The target was a bacterial YgjP-like metallopeptidase domain-containing protein.

Target sequence: MRTRKPPPRFVIRVRQKRRSALVGTHAAYKKHKETARELVHRKLTEHNAHYALAFGKVAIRNQRTRWGSCSKKGNLNFHYRIALLPEHLADYVIVHELCHLAEFNHSKKFWSLVAQTIPDHRARRKVLKGYTTRKT

Starting minibinder sequence: QDEDEDDLIIFFTFDGQKYIIDINDGQAILFLDDGDDIFSYMVDDPSPEVKEAVEEAIREARQ

Modelled complex:
């Protein structure tokens, strides 16, 4: 029996979003990309002294709505605007993604890991969300 | 082609799993849509079926 070619899309919704406050121009991305890369690697080294977790590739992106992401393979993405954040918010973004290397979820166990170095992560997350709604 | 045509966010469901495609500046990133609004899980090695679904979603989004 031949299986049918399956991208059965049960629901697909194409959305052109209005511009997010997080996405920058291509010029701004190129301008800040390497500074962000240096900051991210420095802070990963700093915080990973505590967590001691292995990670794969690190990429600096200009995605619309996400400060960071982690894959199951341990690859990490960070928005270039991390270089424009106050350091304590950048620290939170870094630690958030590092902890996904150990807990690929947002369970209480994940948040317990984050809290080991950033006990005020809820307050930092709240402030960080304000940065994603600002136009500049 | 050199404008905002690559600046798109696409939501789709395939095989019960919700996904987000974030296309910006010639780069496409596939996320699992788990309801978080500032962090997501990235899918960097999707199955052939998911890859095909992503390509079709992008084609449909671009007409």
């Amino acid at each position: 029996m031949r299986t049918r070619k399956p991208p059965p899309r049960f629901v697909i919704r194409v959305r052109q979003k209005r511009r997010s406050a997080l996405v920058g121009t291509h010029a701004a991305y190129k301008k800040h990309k390497e500074t962000a890369r240096e900051l991210v690697h420095r802070k990963l080294t700093e915080h990973n002294a505590h967590y001691a977790l292995a990670f794969g590739k690190v990429a600096i992106r200009n995605q619309r709505t996400r400060w960071g992401s982690c894959s199951k393979k341990g690859n990490l993405n960070f928005h270039y605007r991390i270089a424009l954040l106050p350091e304590h918010l950048a620290d939170y973004v870094i630690v958030h993604e590092l902890c996904h290397l150990a807990e690929f979820n947002h369970s209480k166990k994940f948040w317990s890991l984050v809290a080991q170095t950033i006990p005020d992560h809820r307050a930092r997350r709240k402030v960080l969300k304000g940065y994603t709604t600002r136009k500049t | 082609q050199d404008e905002d045509e690559d600046d798109l966010i696409i939501f789709f469901t395939f095989d019960g799993q919700k996904y987000i495609i974030d296309i910006n500046d010639g780069q496409a990133i596939l996320f699992l849509d788990d309801g978080d609004d500032i962090f997501s899980y990235m899918v960097d090695d999707p199955s052939p079926e998911v890859k095909e679904a992503v390509e079709e979603a992008i084609r449909e989004a671009r007409q």

All structures and binding effects described here were predicted by computation, and none was measured.

## Round 1: Phe11 and Asn24

The binder received tyrosine in place of Phe11 and serine in place of Asn24. Phe11 had paired its backbone with target Arg13 and rested against Arg15, while Asn24 had hydrogen-bonded to the backbone of target Asn62.

The pair was predicted to boost binding, and the variant became the incumbent. Tyr11 only grazed the target, but Ser24 lay against target Gln63 and bonded to the Arg64 backbone. Binder Asp25 gained a hydrogen bond to target Asn62, perhaps because the smaller serine left it room.

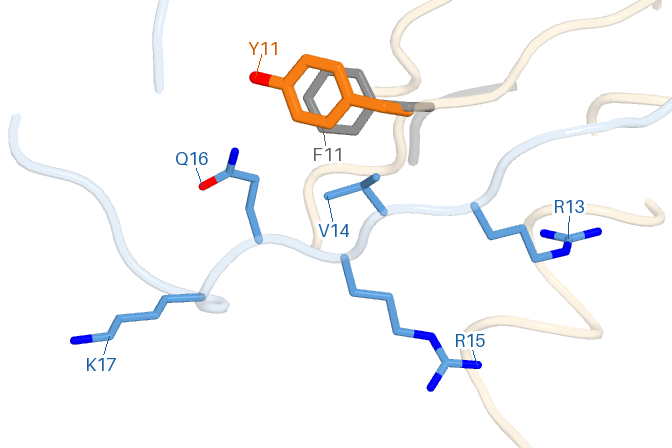
Tyrosine (orange) in place of Phe11 (gray), with target residues Arg13 to Lys17 in blue. The close-ups each come from a single predicted structure, whose polar contacts are dashed; a bond that most other predictions lack is treated as absent in the text.

## Round 2: Phe31

Tyrosine was tried in place of Phe31, a strand residue lying against target Arg66 and Ser69.

The variant scored level with the incumbent and was not kept. The ring retained both partners, suggesting that the added hydroxyl was tolerated but had little to do.

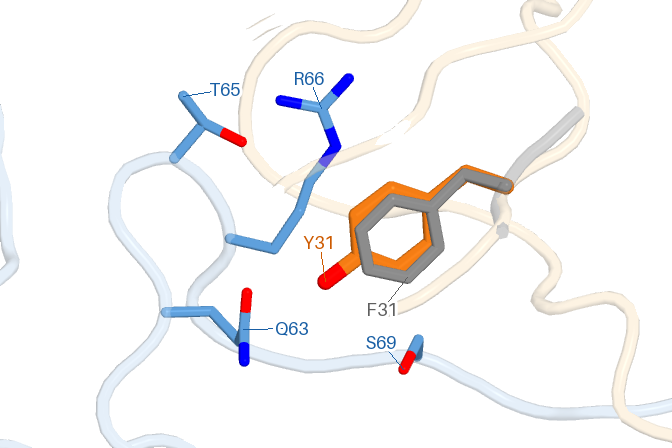
Tyrosine in place of Phe31, beside target Arg66 and Ser69.

## Round 3: Glu5 and Asp25

This round put glutamine in place of Glu5 and leucine in place of Asp25. Glu5 had only brushed target Arg18, whereas Asp25, in a loop, had hydrogen-bonded to target His26 and Asn62.

The mutations were expected to hurt binding. Gln5 stayed peripheral, and Leu25 settled against target His26, Tyr29 and Asn62. A hydrocarbon side chain cannot replace aspartate's hydrogen bonds, which may explain the loss.

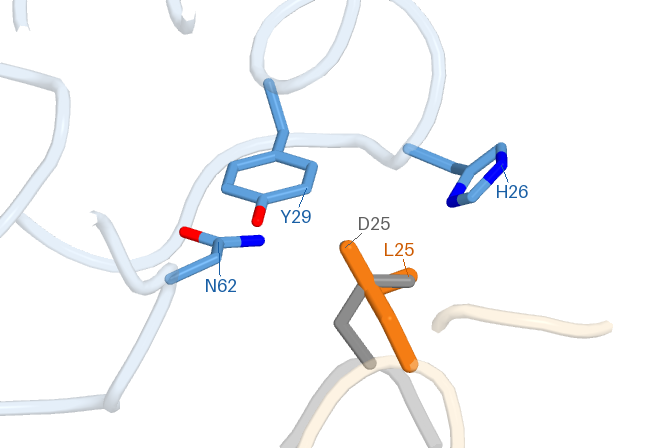
Leucine in place of Asp25, with target His26, Tyr29 and Asn62.

## Round 4: Ile9, Ile29 and Asp44

The variant carried valine in place of Ile9, methionine in place of Ile29 and glutamate in place of Asp44. On the target, Ile9 had touched Arg64 and Thr65, Ile29 had touched Arg61 and Gln63, and Asp44 had hydrogen-bonded to Ser71 and Asn75.

Predicted binding hardly moved, and the incumbent stayed. All three replacements kept those partners, with Met29 also reaching target Asn77. Preserving each side chain's chemical character was apparently enough.

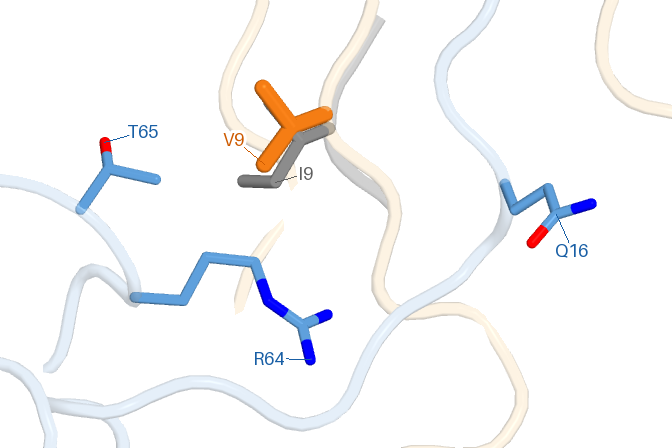
Valine in place of Ile9, near target Gln16, Arg64 and Thr65.

## Round 5: Leu8, Asp22 and Phe39

Methionine went in place of Leu8, arginine in place of Asp22 and leucine in place of Phe39. Leu8 had lacked a steady partner, and Asp22 had bonded to the backbone of target Arg64. Phe39 had nestled among target Trp67, Gly68, Tyr92, Val93, His96 and Leu128.

The variant scored far below the incumbent, and no reliable bound arrangement emerged. Arginine may have been repelled by target Arg64, and leucine may have underfilled the largely hydrophobic pocket, but neither mutation was tested alone.

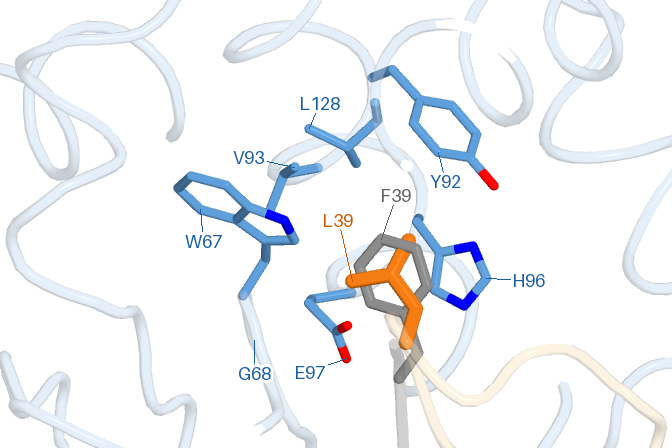
Leucine in place of Phe39, with target Trp67, Tyr92, Val93, His96 and Leu128.

## Round 6: Asp25 and Asp34

Two loops changed, with threonine in place of Asp25 and histidine in place of Asp34. Asp25 had bonded to target His26 and Asn62, while Asp34 had scarcely reached target His106.

Together they were predicted to diminish binding. His34 remained marginal, and Thr25 made neither hydrogen bond. As in round 3, removing the carboxylate at position 25 seemed the likelier cause.

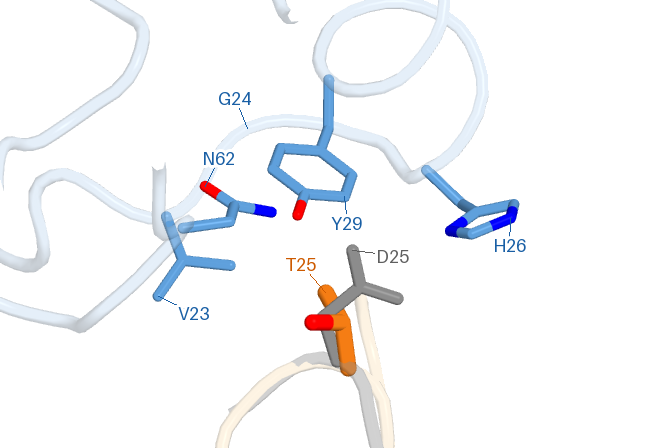
Threonine in place of Asp25, near target Val23, His26 and Asn62.

## Round 7: Phe31, Phe39 and Ala57

The mutations were arginine in place of Phe31, tryptophan in place of Phe39 and proline in place of Ala57. Phe31 had lain against target Arg66 and Ser69, Phe39 had occupied its pocket, and Ala57 had touched target Phe10.

The combination was expected to hurt binding severely, and the binder could not be placed with confidence. Any of the three could have been responsible: arginine brought positive charge toward target Arg66, tryptophan might have overfilled the pocket, and proline might have disrupted the binder's second helix.

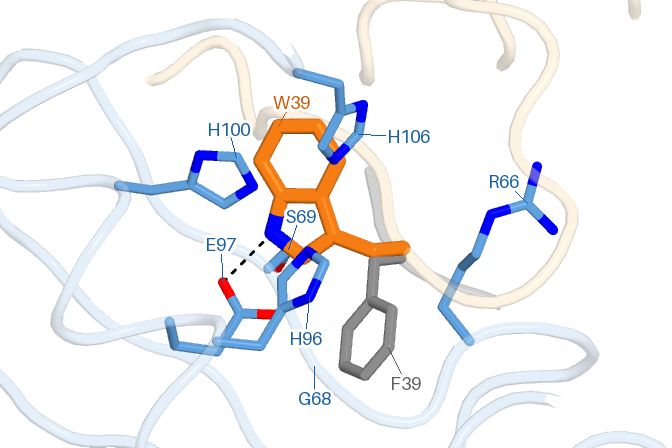
Tryptophan in place of Phe39, with target Arg66, His96, Glu97 and His100.

## Round 8: Ser24 and Ile29

The binder took glutamate in place of Ser24 and glutamine in place of Ile29. Ser24 had bonded to the backbone of target Arg64, and Ile29 had leaned on target Arg61 and Gln63.

This design scored below the incumbent. Gln29 formed hydrogen bonds to target Arg61 and Asn77, but Glu24 switched to the target's Asn62 backbone, and binder Asp25 lost target His26. The new polar contacts apparently did not repay the lost packing and bonds.

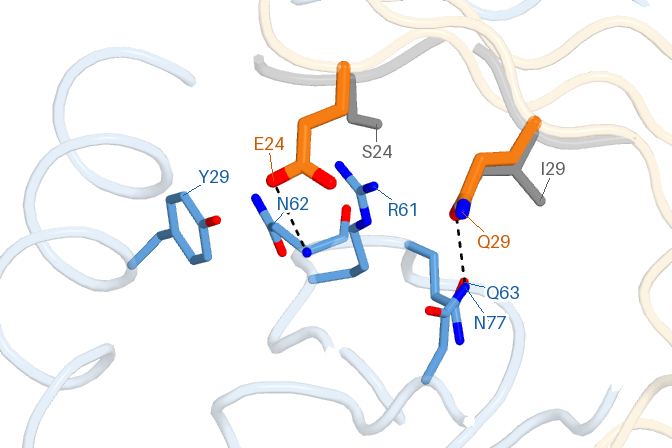
Glutamate in place of Ser24 and glutamine in place of Ile29, with the old binder overlaid on the new pose near target Arg61, Asn62, Gln63 and Asn77.

## Round 9: Asp36 and Glu56

Proline was introduced in place of Asp36, and glutamine in place of Glu56. Asp36 had made a salt bridge with target Arg125 and a backbone hydrogen bond to Arg66, while Glu56 had touched target Phe10.

Binding was predicted to diminish. Gln56 kept its contact, but Pro36 held no steady partner, and neighboring Asp37 lost its salt bridge to target Lys129. Proline probably reshaped the loop as well as removing a charge suited to this basic patch.

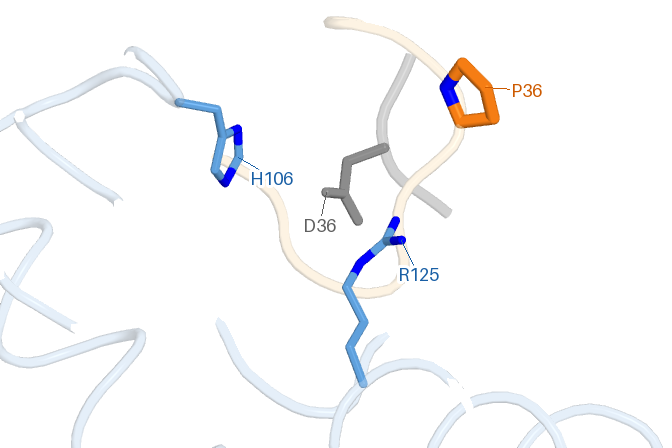
Proline in place of Asp36, with target His106 and Arg125.

## Round 10: Ser40

The sole mutation was glycine in place of Ser40. This strand residue had touched and hydrogen-bonded to target Arg66 while pairing its backbone with Gly68 and Cys70.

The change was expected to help binding and was carried forward. Gly40 preserved the pairing, the backbone bond to target Arg66 passed from binder Asp37 to Phe39, and binder Tyr41 gained a bond to target His106. Glycine is usually a poor strand former, but here removing the side chain may have let the strand seat better.

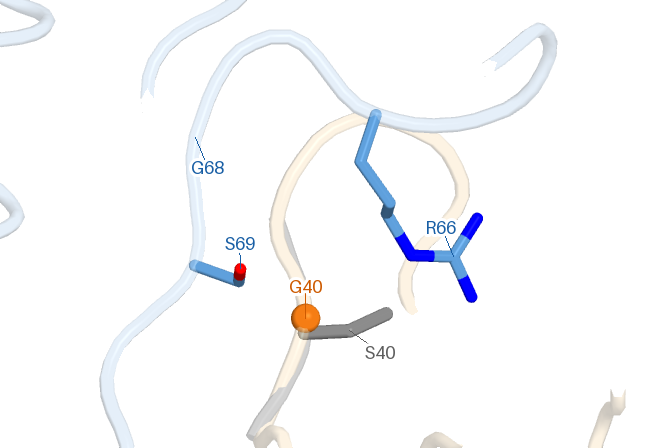
Glycine in place of Ser40, beside target Arg66, Gly68 and Ser69.

## Round 11: Ile38, Tyr41 and Met42

Next came leucine in place of Ile38, glutamate in place of Tyr41 and serine in place of Met42. On the target, Ile38 had touched Trp67 and the helix from Arg125 to Thr132. Tyr41 had met His100 and the loop from Phe104 to His106, and Met42 had lain against Ser71, Asn75 and Asn77.

The variant scored above the incumbent and replaced it. Leu38 kept most of the old packing, Glu41 formed a salt bridge with target Lys72, and Ser42 bonded to the backbone of target Ser71. These polar gains may have outweighed the lost packing, though no single mutation could be credited.

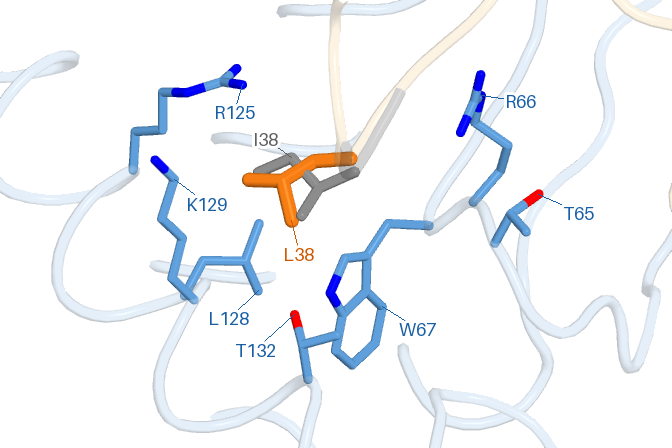
Leucine in place of Ile38, with target Trp67, Arg125, Leu128, Lys129 and Thr132.

## Round 12: Asp7, Asp36 and Glu41

This variant had glutamate in place of Asp7, tryptophan in place of Asp36 and isoleucine in place of Glu41. The old residues had formed salt bridges with target Arg64, Arg125 and Lys72, respectively.

The set was predicted to diminish binding. Glu7 kept its bridge, Trp36 lay against target His106, Trp111 and Arg125, and Ile41 met target His100 and Phe104. Added packing seemed a poor exchange for the charge pairs at positions 36 and 41.

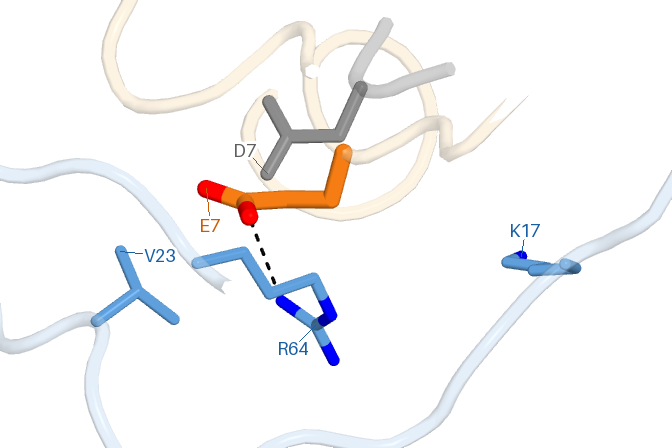
Glutamate in place of Asp7, near target Lys17, Val23 and Arg64.

## Round 13: Gln1, Ile10 and Phe31

The round combined phenylalanine in place of Gln1, glutamate in place of Ile10 and tyrosine in place of Phe31. Gln1 and Ile10 had only skimmed the target, while Phe31 had rested on target Arg66 and Ser69.

The result scored below the incumbent. Phe1 found no steady partner, Tyr31 kept the ring's contacts, and Glu10 gained a salt bridge to target Arg15. These contacts did not explain the decline, which may instead have reflected binder Asp7, Asp22 and Ser24 loosening their hold on target Arg64 and Thr65.

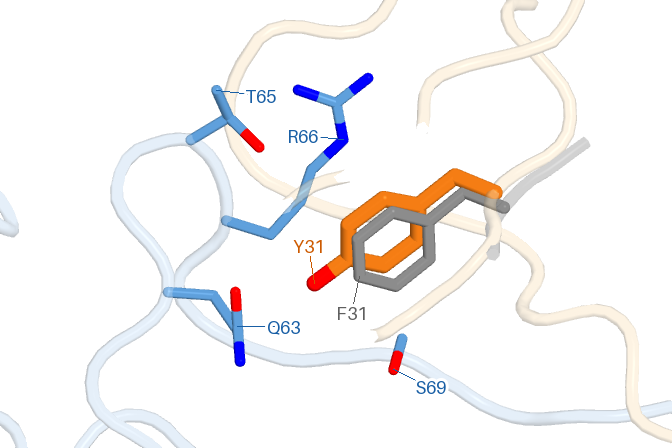
Tyrosine in place of Phe31, with target Gln63, Thr65, Arg66 and Ser69.

## Round 14: Ser24 and Asp37

Asparagine returned in place of Ser24, alongside proline in place of Asp37. Ser24 had engaged target Gln63 and Arg64, and Asp37 had formed salt bridges with target Arg125 and Lys129.

The pair was expected to hurt binding. Asn24 bonded to the backbone of target Asn62 instead, and Pro37 made only glancing contacts. Either the shifted hydrogen bond or the missing salt bridges could have been responsible.

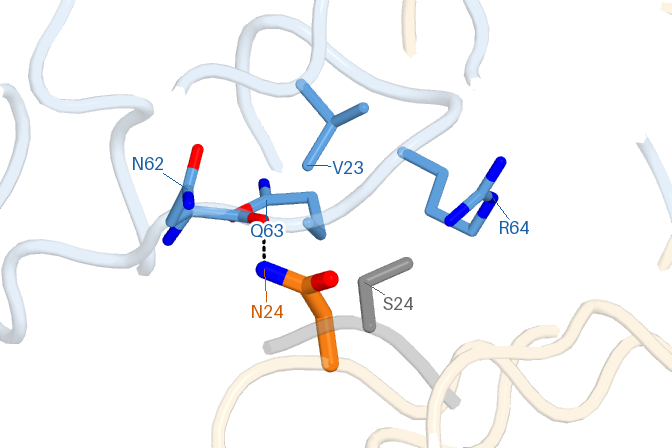
Asparagine in place of Ser24, near target Asn62, Gln63 and Arg64.

## Round 15: Ser24

Asparagine in place of Ser24 was then tested alone. The serine had touched target Gln63 and bonded to the Arg64 backbone.

This variant scored far below the incumbent. Asn24 again turned to target Asn62, while binder Asp25 lost its packing on that residue and binder Asp22 its packing on target Thr65. Serine's small size probably let all three positions fit this target loop together, supporting a role for it in round 1. The contacts did not explain why the drop exceeded that of round 14.

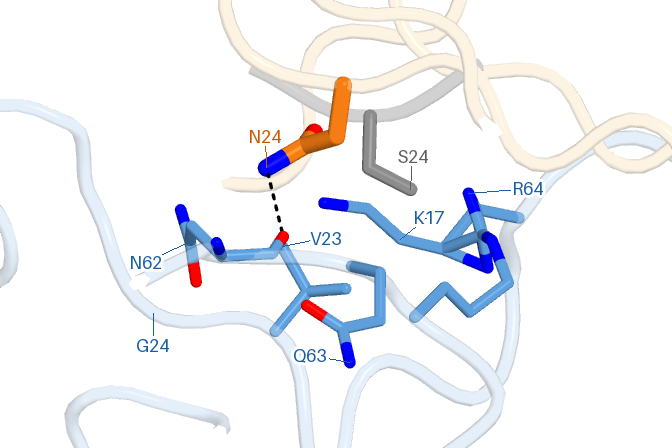
Asparagine in place of Ser24, with target Val23, Asn62, Gln63 and Arg64.

## Round 16: Glu60

Arginine was put in place of Glu60, a residue of the second helix that had lightly brushed target Ile12.

Predicted binding was essentially unchanged, and the incumbent was retained. Arg60 only grazed target Ile12 and Val14, so the charge reversal was probably too peripheral to matter.

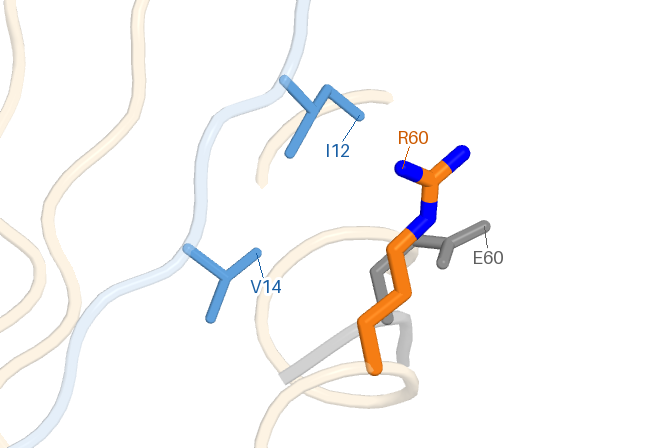
Arginine in place of Glu60, near target Ile12 and Val14.

## Round 17: Ser24 and Glu60

Asparagine in place of Ser24 was combined with arginine in place of Glu60. Ser24 had held target Gln63 and Arg64, whereas Glu60 had hardly reached target Ile12.

Binding was predicted to diminish sharply. Arg60 now lay against target Phe10 and Ile12, and Asn24 bonded to target Arg64 and the Asn62 backbone, but binder Asp25 again lost its packing on Asn62. Given the two preceding rounds, asparagine was the likely cause.

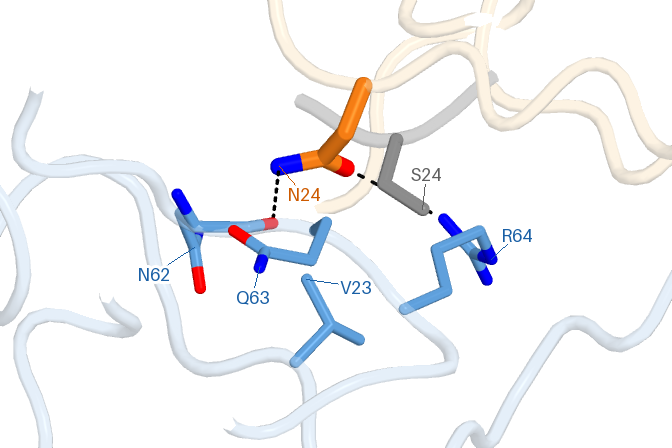
Asparagine in place of Ser24, beside target Val23 and Asn62 to Arg64.

## What the target favored

The best design was the incumbent from round 11, which carried Tyr11, Ser24, Leu38, Gly40, Glu41 and Ser42. It scored far above the starting design, and its interface was predicted with confidence.

Final minibinder sequence: QDEDEDDLIIYFTFDGQKYIIDISDGQAILFLDDGDDLFGESVDDPSPEVKEAVEEAIREARQ

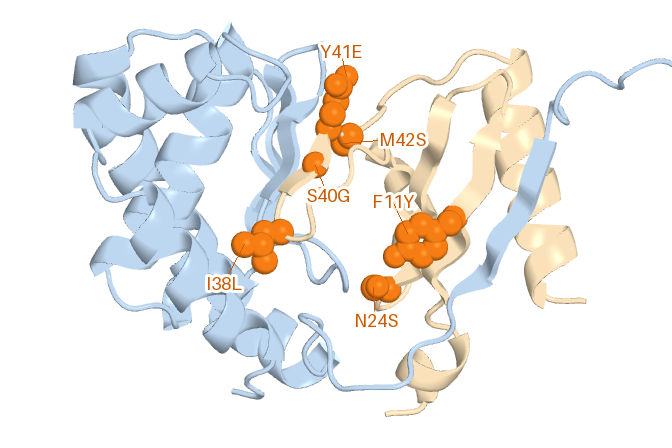
The final complex, with the target in pale blue, the binder in pale orange and side chains that differ from the start as orange spheres.

In the predictions, two stretches of backbone pairing carried the interface. Binder residues 9 to 15 ran along target Arg9 to Arg15, and binder residues 38 to 42 along target Trp67 to Cys70. In the second stretch, the predictions favored glycine at 40, with an aliphatic residue at 38 and phenylalanine in the pocket at 39. Glutamate at 41 and serine at 42 were favored as a set with leucine at 38.

The surrounding target surface was rich in positive charge, and the predictions favored acidic binder residues facing it: position 7 toward Arg64, 36 and 37 toward Arg125 and Lys129, and 41 toward Lys72. The target loop from Asn62 to Thr65 was best matched by a small serine at binder position 24, between aspartates at 22 and 25. Conservative changes at 9, 29, 31 and 44 were tolerated, as was charge reversal at 60.

The clearest thing to avoid was asparagine at 24. The predictions also disfavored variants that replaced Phe39, gave up the aspartates at 22, 25, 36 or 37, or put proline in the acidic loop or second helix, although those changes were only tested alongside other mutations.